# Editing a minibinder against a bacterial DUF3013 protein

The target was a bacterial DUF3013 family protein.

Target sequence: MKKATMLTYLEEQLEKHLGDYEVGLDWDRKNHTIEVIVRLYAENNEQVAIDDVDGTLSEEEFIEFEDGLLFYNPQKSVVDDEEYLVTIPYEGKKGLRKAVLDGFIHYLKVVLDEGQSDLLDFLSDETAEVFELHWEPADFEAMIKKVAETEKEQWIAYPSY

Starting minibinder: SFRKYFSSLKFAFRVQYKPNAGDFTPDERREIRRLRRRFFRLLREFIRNPDEEIYEKAVEVKEKLEQFFDIDELFEEFKELFRLALELRKKRQ

Computed backbone of the complex, before any changes:
Amino acid sequence: MKKATMLTYLEEQLEKHLGDYEVGLDWDRKNHTIEVIVRLYAENNEQVAIDDVDGTLSEEEFIEFEDGLLFYNPQKSVVDDEEYLVTIPYEGKKGLRKAVLDGFIHYLKVVLDEGQSDLLDFLSDETAEVFELHWEPADFEAMIKKVAETEKEQWIAYPSY
Amino acid sequence: SFRKYFSSLKFAFRVQYKPNAGDFTPDERREIRRLRRRFFRLLREFIRNPDEEIYEKAVEVKEKLEQFFDIDELFEEFKELFRLALELRKKRQ
């Protein structure tokens, strides 16, 4: 069995636990970052009915929301926090504790489940002016602690060339 | 309302940057993704709390995006949103 890295572990866990969502990974080798890219969709009901007649979908009349969650190296990466929902430091080649990555996966599911519900509410509520995802650092930390109660301490390394 | 204007800006930006914009390198696509995200975060922040500093930051993002796309029409719509929001803020003060 190949030893997991942050990249392969995240890829596996995202597919396993978040397979209902469109989630991607982007490894920037030059800037030493791994980004988790999430997309949420909602159907635009006003336009869906227009073109069903020809069997063409039409048109994607889906509203798309995209955001990013970044793992970075504080000593090497250039990062603008305003470009991400959250930025999470990893510890060089050592990477991150498995409990941190597991807590990330489980908390991200909470964030996306709430975000999908909020997006649908936003589309149906004429008084709502903006939609965005919400990441609460205290809730993330709580999830890490919960997961760590049942896991042996283990590190998942940053991928190498 | 700001919701309709926000949705229109978001739709126009998505349509203009469709998948065939994949004529960009991986590095360029990453930069475009970051700039788009920053622009929409500034727009959302502005809708909640209209402020000239937020507008100035959005101009900086526009200048960087212009290296990849012509976004003049989208930005003119943003300037109008900025003007309307400031007028509404004055009435509440």

Nothing here was measured: every structure and every effect on binding is a computed prediction.

## 1. R3K+K57R

Once R3K+K57R was in the sequence, predicted affinity was higher. In the binder's first helix, Arg3 had hydrogen-bonded to the backbone of target Phe122, Leu123 and Asp125. Lys3 let go of Leu123 but settled against target Glu129 and formed a backbone hydrogen bond with it, while binder Phe6 gained contact with Phe122.

Position 57, in helix 3, had no lasting partner before or after. That suggests a better seating of helix 1 was responsible, though the edits were not tested separately. This variant became the working design.

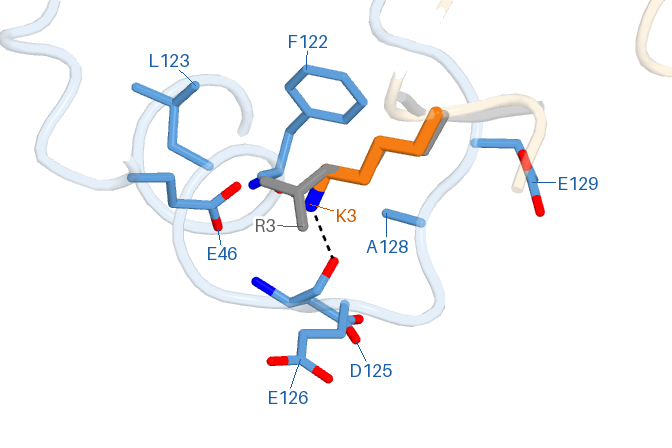
R3K beside target Phe122, Leu123, Asp125 and Glu129, with the old side chain in gray, the new one in orange and the target's residues in blue. These views use one predicted model apiece and draw its polar contacts as dashes; a bond that most other predictions lack is treated as absent in the text.

## 2. R38K+E73K

When it came to R38K+E73K, modelled binding got better. In helix 2, Lys38 kept the arginine's salt bridges to target Asp80 and Glu82, and also lay against Glu82 and Glu83. The slimmer lysine may fit this acidic patch more closely. Position 73, in helix 4, did not engage the target, but swapping a negative charge for a positive one could help near so acidic a protein. Both edits were carried forward.

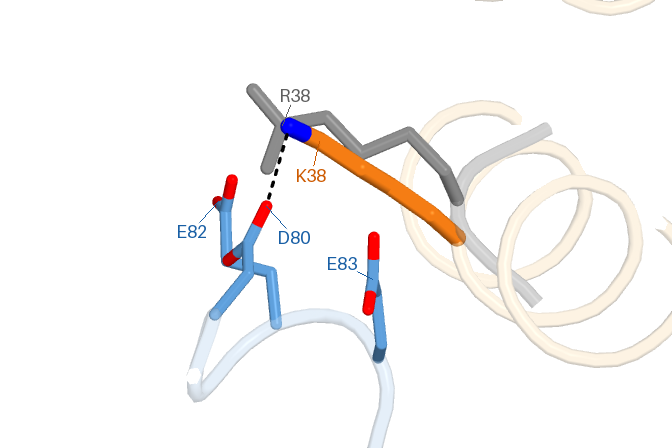
R38K with target Asp80, Glu82 and Glu83.

## 3. S8F+K38H

In this binder, S8F+K38H reduced predicted binding. His38 still touched target Glu82 and Glu83, but a hydrogen bond to Glu82 replaced the salt bridges. A short, rigid ring may follow this surface less well than a flexible chain. In helix 1, Ser8 had only grazed target Ile50, and Phe8 found no regular partner. Neither edit was kept.

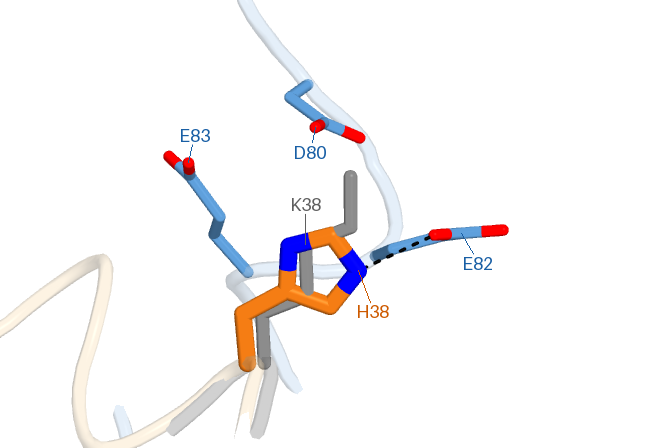
K38H with target Asp80, Glu82 and Glu83.

## 4. S7E+D27L

With S7E+D27L in place, the binder was predicted to underperform the working design. Leu27, in helix 2, could not make the salt bridge that Asp27 had formed with target Lys30. Glu7 gained contact with target Phe122, but that put a charge beside a hydrophobic ring. Either change could explain the decline, and both were dropped.

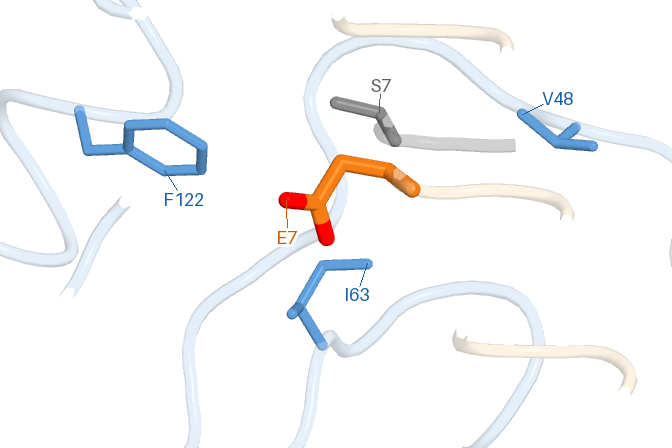
S7E with target Val48, Ile63 and Phe122.

## 5. R14D+R30K+R33H+R34E

The binder bearing R14D+R30K+R33H+R34E fell far below the working design in the predictions, and could not be placed reliably on the target. In helix 2, Arg30 had paired with target Asp26 and Asp28, Arg33 with Asp26 and Glu35, and Arg34 with Glu83. Arg14, in helix 1, had brushed target Ile63 and Glu64. Removing arginines and adding acids probably spoiled the charge match with this negative surface. The variant was discarded.

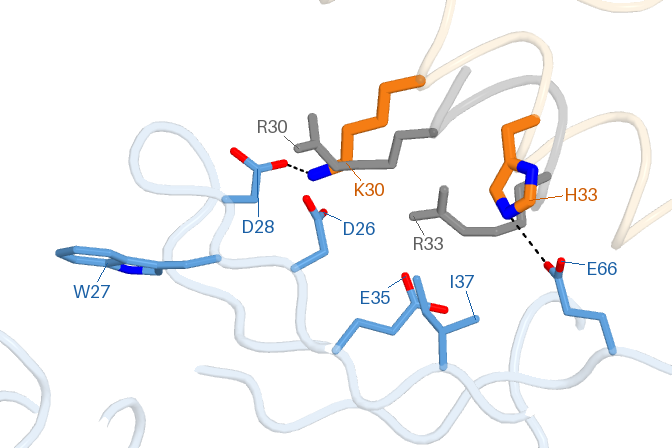
R33H and R30K with target Asp26, Asp28, Glu35, Ile37 and Glu66.

## 6. F6Y+R48K

Once F6Y+R48K was in the sequence, computed affinity was about unchanged. Phe6 had been in only faint contact with target Phe122 and Glu129, whereas Tyr6 rested on Phe122 and hydrogen-bonded to the backbone of Phe131. In helix 2, Lys48 preserved the salt bridge to target Glu132. The contacts do not explain why the added hydrogen bond brought no net gain. The working design stayed as it was.

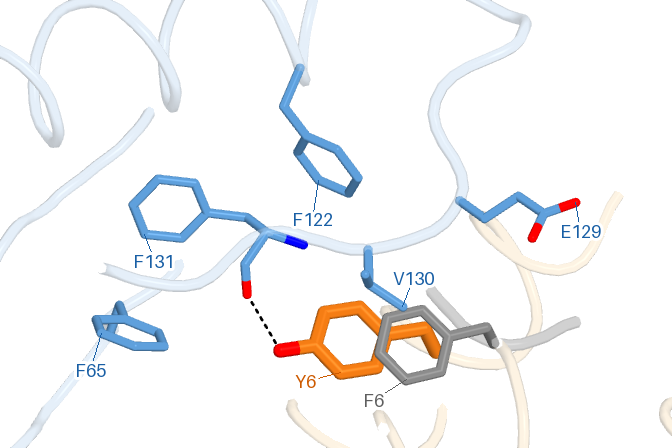
F6Y with target Phe122, Glu129, Val130 and Phe131.

## 7. R37Y+R57K

As for R37Y+R57K, predicted binding got much worse, and no dependable complex emerged. Arg37, in the middle of helix 2, had formed salt bridges with target Glu35, Glu66 and Asp67 and a hydrogen bond to the backbone of Glu83. Binder Arg57 had by now paired with target Glu82.

Since lysine at 57 kept the charge and had been present at the start, the bulky tyrosine at 37 seems the likelier cause. Both edits were set aside.

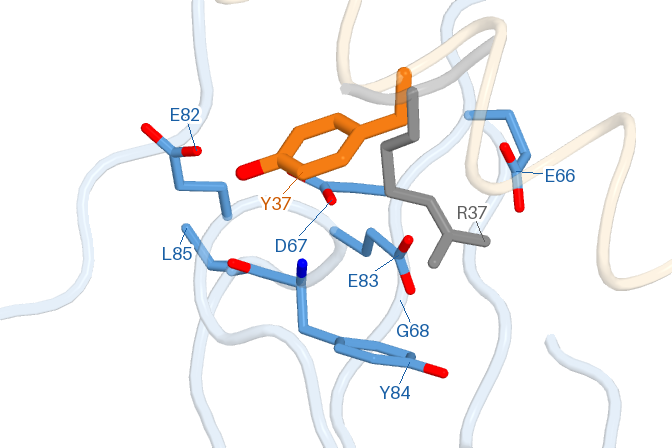
R37Y laid onto the earlier design's pose, with target Glu66, Asp67, Glu83 and Tyr84.

## 8. S7L+R37H

In this binder, S7L+R37H boosted predicted binding. Ser7 had lacked a partner, while Leu7 made a hydrophobic contact with target Ile63. His37 gave up the arginine's salt bridges, but hydrogen-bonded to target Glu66 and sat against Glu66 and Asp67.

Position 37 therefore did not require arginine, and a compact polar ring may fit where tyrosine's larger one would not. The gain itself could have come from either edit. Both joined the working design.

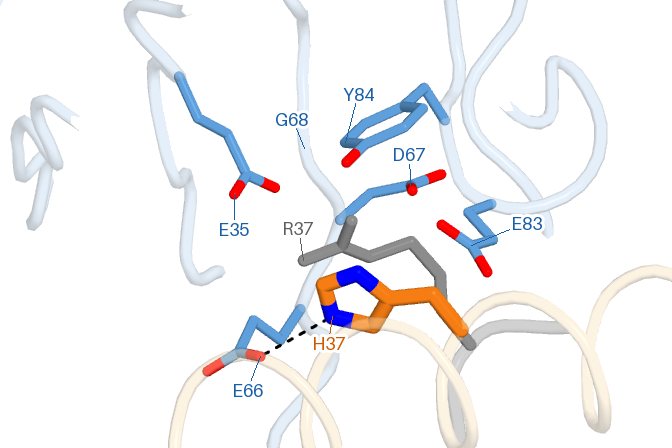
R37H with target Glu35, Glu66, Asp67 and Glu83.

## 9. R34W+R36L

With R34W+R36L in place, the modelled binder badly underperformed the working design, and its position on the target became uncertain. Arg34 had made a salt bridge to target Asp28 and a hydrogen bond to target Tyr84, while Arg36 had paired with target Glu66. Hydrophobic replacements on this stretch of helix 2 probably left those acids without suitable partners. Neither edit was retained.

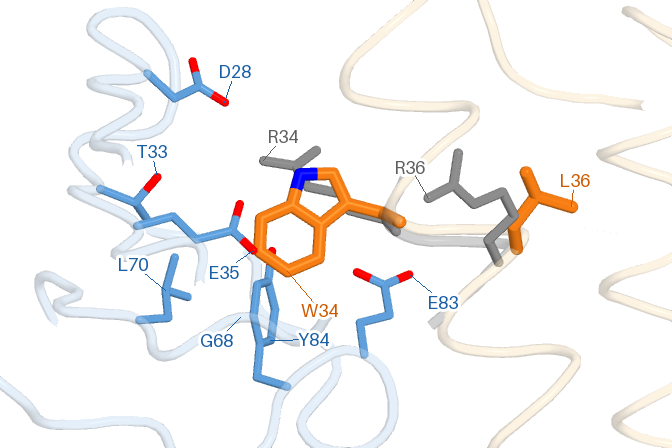
R34W and R36L laid onto the earlier design's pose, with target Asp28, Glu35, Glu83 and Tyr84.

## 10. F2Y+D27R+R33H+K73E

The binder bearing F2Y+D27R+R33H+K73E was predicted to underperform the working design. His33 hydrogen-bonded to target Glu35 and Glu66 and stayed against Ile37, but the arginine's salt bridges to Asp26 and Glu35 were gone. Arg27 lost the pairing with target Lys30, as expected for like charges. Tyr2 remained on target Glu129 and added a backbone hydrogen bond, and Glu73 stayed out of the interface. The missing salt bridges plausibly outweighed the new hydrogen bonds, and the variant was dropped.

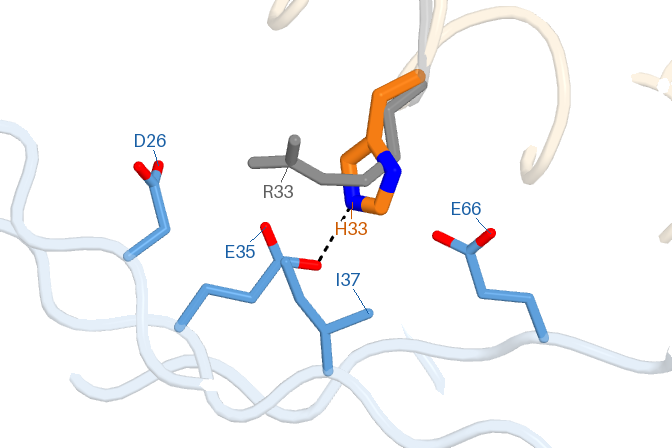
R33H with target Asp26, Glu35, Ile37 and Glu66.

## 11. K18Q+K38L

Once K18Q+K38L was in the sequence, expected affinity was much the same. Position 18, in helix 1, had no regular partner in either form. Leu38 lost the salt bridges to target Asp80 and Glu82 yet still nestled against Glu82 and Glu83. This suggests that the fit of an aliphatic chain matters more here than its charge. The working design kept both lysines.

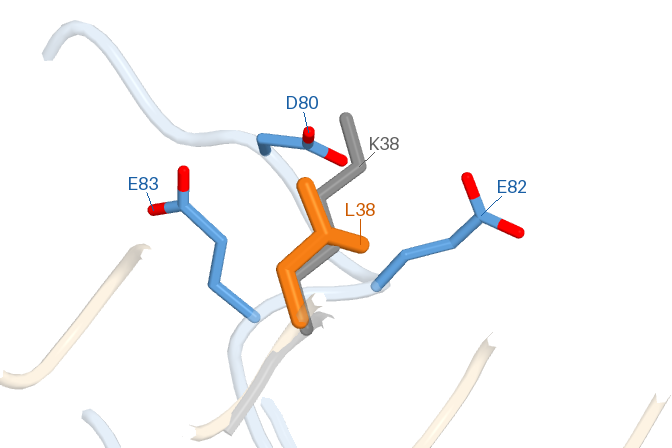
K38L with target Asp80, Glu82 and Glu83.

## 12. V15H+R41I

When it came to V15H+R41I, computed binding got far worse, leaving no trustworthy arrangement of the two proteins. Val15, in helix 1, had not been holding the target. Arg41, in helix 2, had made a salt bridge to target Asp67 and hydrogen bonds to the backbone of target Glu82 and Tyr84. Isoleucine has neither the reach nor the polar groups for those bonds, making R41I the stronger suspect. The edits were discarded.

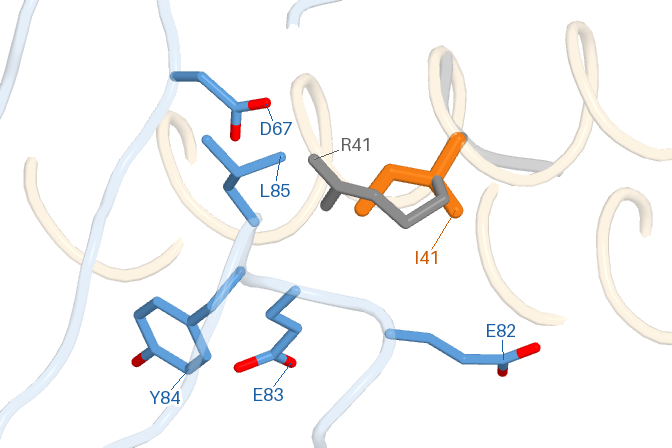
R41I laid onto the earlier design's pose, with target Asp67, Glu82 and Tyr84.

## 13. F2L+R48A

In this binder, F2L+R48A did not appreciably alter predicted binding. Leu2 leaned on target Glu129 as Phe2 had. Ala48 lost the salt bridge to target Glu132, while binder Arg14 gained contact with target Glu60. The bridge from position 48 appears dispensable, perhaps because binder Arg44 can also pair with Glu132. The working design was left unchanged.

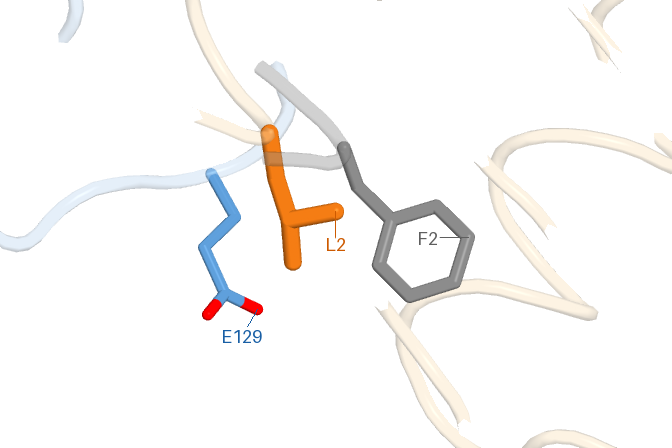
F2L with target Glu129.

## 14. F6Y+K10F

With F6Y+K10F in place, the binder was predicted to outperform the working design. Tyr6 kept the contact with target Phe122, reached Val130 and hydrogen-bonded to the backbone of Phe131. One helical turn along, Lys10 had touched target Phe65, and Phe10 covered Ile63 as well. Binder Arg14 traded its salt bridge with target Glu64 for a hydrogen bond to the backbone of Phe62.

An aromatic ring suits the hydrophobic Ile63 and Phe65. Because F6Y had brought no gain in variant 6, Phe10 or the two rings together may have made the difference, although the surrounding sequence also differed. Both edits were carried forward.

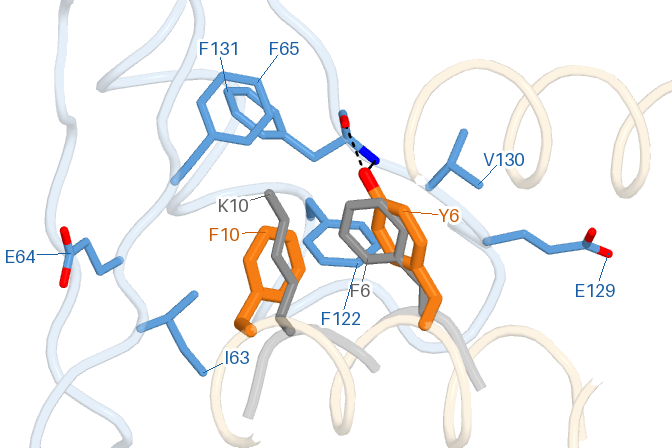
F6Y and K10F with target Ile63, Phe65, Phe122, Val130 and Phe131.

## 15. V15M+R33W+R41E+E77L

The binder bearing V15M+R33W+R41E+E77L trailed the working design by a wide predicted margin, with no clear binding mode. The edits removed Arg33's salt bridges to target Asp26 and Glu35, and put an acid where Arg41 had paired with target Asp67. Binder Val15 and Glu77 had only skimmed target Glu60 and Val53, respectively, so lost attraction and new repulsion along helix 2 are the likelier explanation. None of the edits was kept.

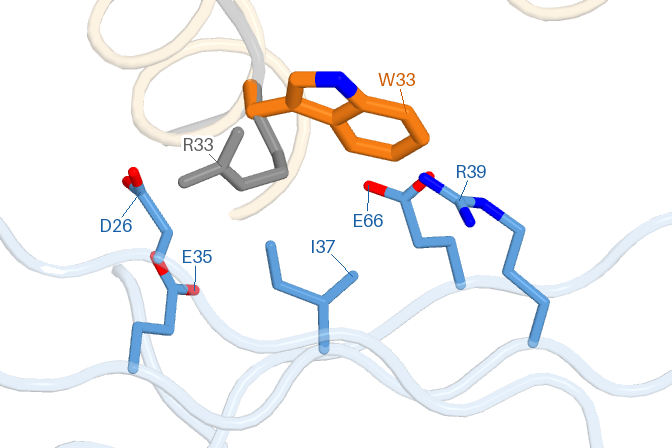
R33W laid onto the earlier design's pose, with target Asp26, Glu35, Ile37 and Glu66.

## 16. A12L+P19K+F24L+L84Y

Once A12L+P19K+F24L+L84Y was in the sequence, predicted affinity was higher. None of these binder positions engaged the target before or after: 12 and 19 lay in helix 1, 24 in a loop and 84 in helix 4. Elsewhere, binder Phe2 gained contact with target Glu129 and binder Phe10 with target Glu64. Binder Lys3 exchanged a hydrogen bond to the backbone of target Ala128 for one to Leu123.

Direct contacts do not explain this result. The edits may have adjusted the binder's own fold, for instance by removing a helix-disrupting proline. All of them entered the working design.

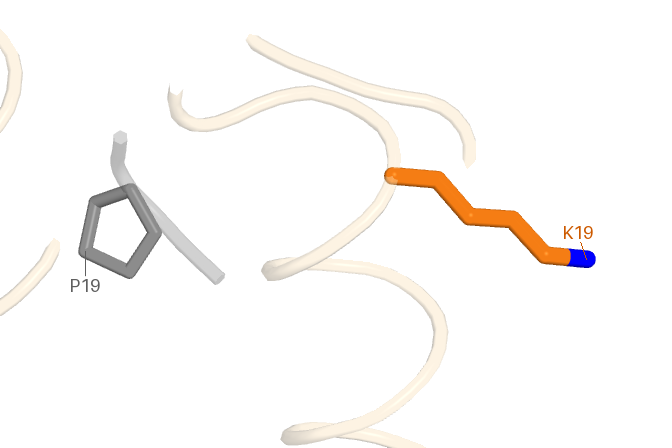
P19K, with the old binder laid onto the new pose and no target residue near enough to draw.

## 17. K38Y+R48H

As for K38Y+R48H, modelled binding got much worse. Tyr38 touched only target Glu82, losing the salt bridges and the contacts with Asp80 and Glu83. His48 gave up target Glu132 and merely brushed Val130.

Leucine at 38 and alanine at 48 had each shed those salt bridges with little predicted effect. A poorly fitting ring at 38 could thus be the cause, echoing variant 3, or losing both charges together may have been too costly. The variant was dropped.

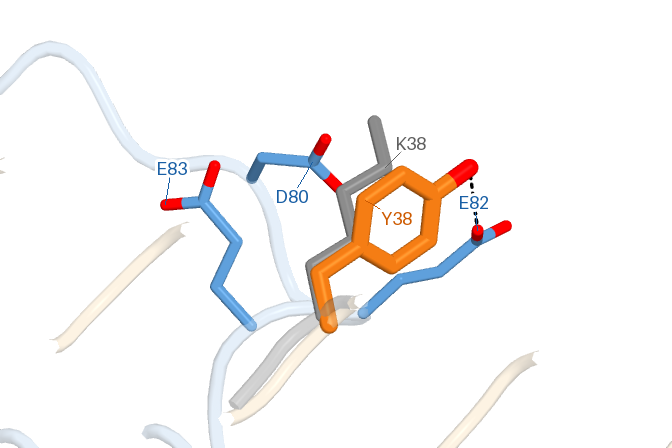
K38Y with target Asp80, Glu82 and Glu83.

## The final design and what this target wants

The best design was variant 16, predicted to bind far better than the start. It carried R3K+F6Y+S7L+K10F+A12L+P19K+F24L+R37H+R38K+K57R+E73K+L84Y.

Final sequence: SFKKYYLSLFFLFRVQYKKNAGDLTPDERREIRRLRHKFFRLLREFIRNPDEEIYERAVEVKEKLEQFFDIDKLFEEFKELFRYALELRKKRQ

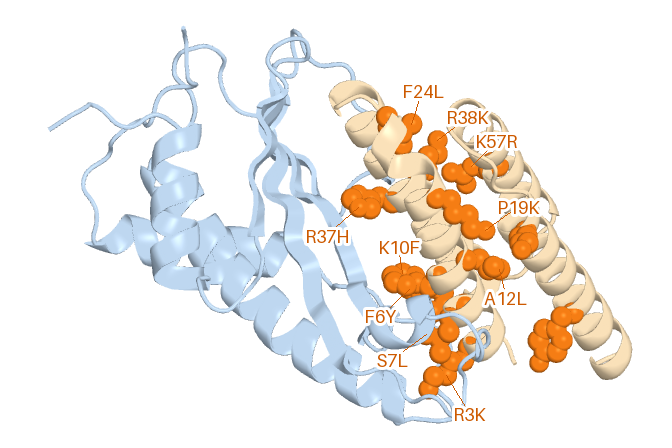
The final complex, with the target in pale blue, the binder in pale orange and side chains that differ from the start as orange spheres.

Because edits always came in groups, preferences at single positions are inferences. Above all, the predictions favored a positively charged helix 2 facing the target's acids. Binder Arg30, Arg33 and Arg34 served the patch of target Asp26, Asp28 and Glu35, while binder Arg41 held target Asp67 and the backbone of Glu82 and Tyr84. Histidine or arginine suited position 37, and lysine or leucine suited 38. Binder Arg44 and Arg48 paired with target Glu132, though Arg48 appeared replaceable.

On helix 1, the predictions favored hydrophobic and aromatic side chains, with Tyr6, Leu7 and Phe10 covering target Ile63, Phe65, Phe122 and Val130. Binder Lys3, Tyr6 and Arg14 added hydrogen bonds to the target's backbone.

The predictions argued against hydrophobic or acidic replacements for the central arginines of helix 2, histidine at 33, tyrosine at 37 and rings at 38. More tentatively, they also favored keeping the binder's Asp27 near target Lys30.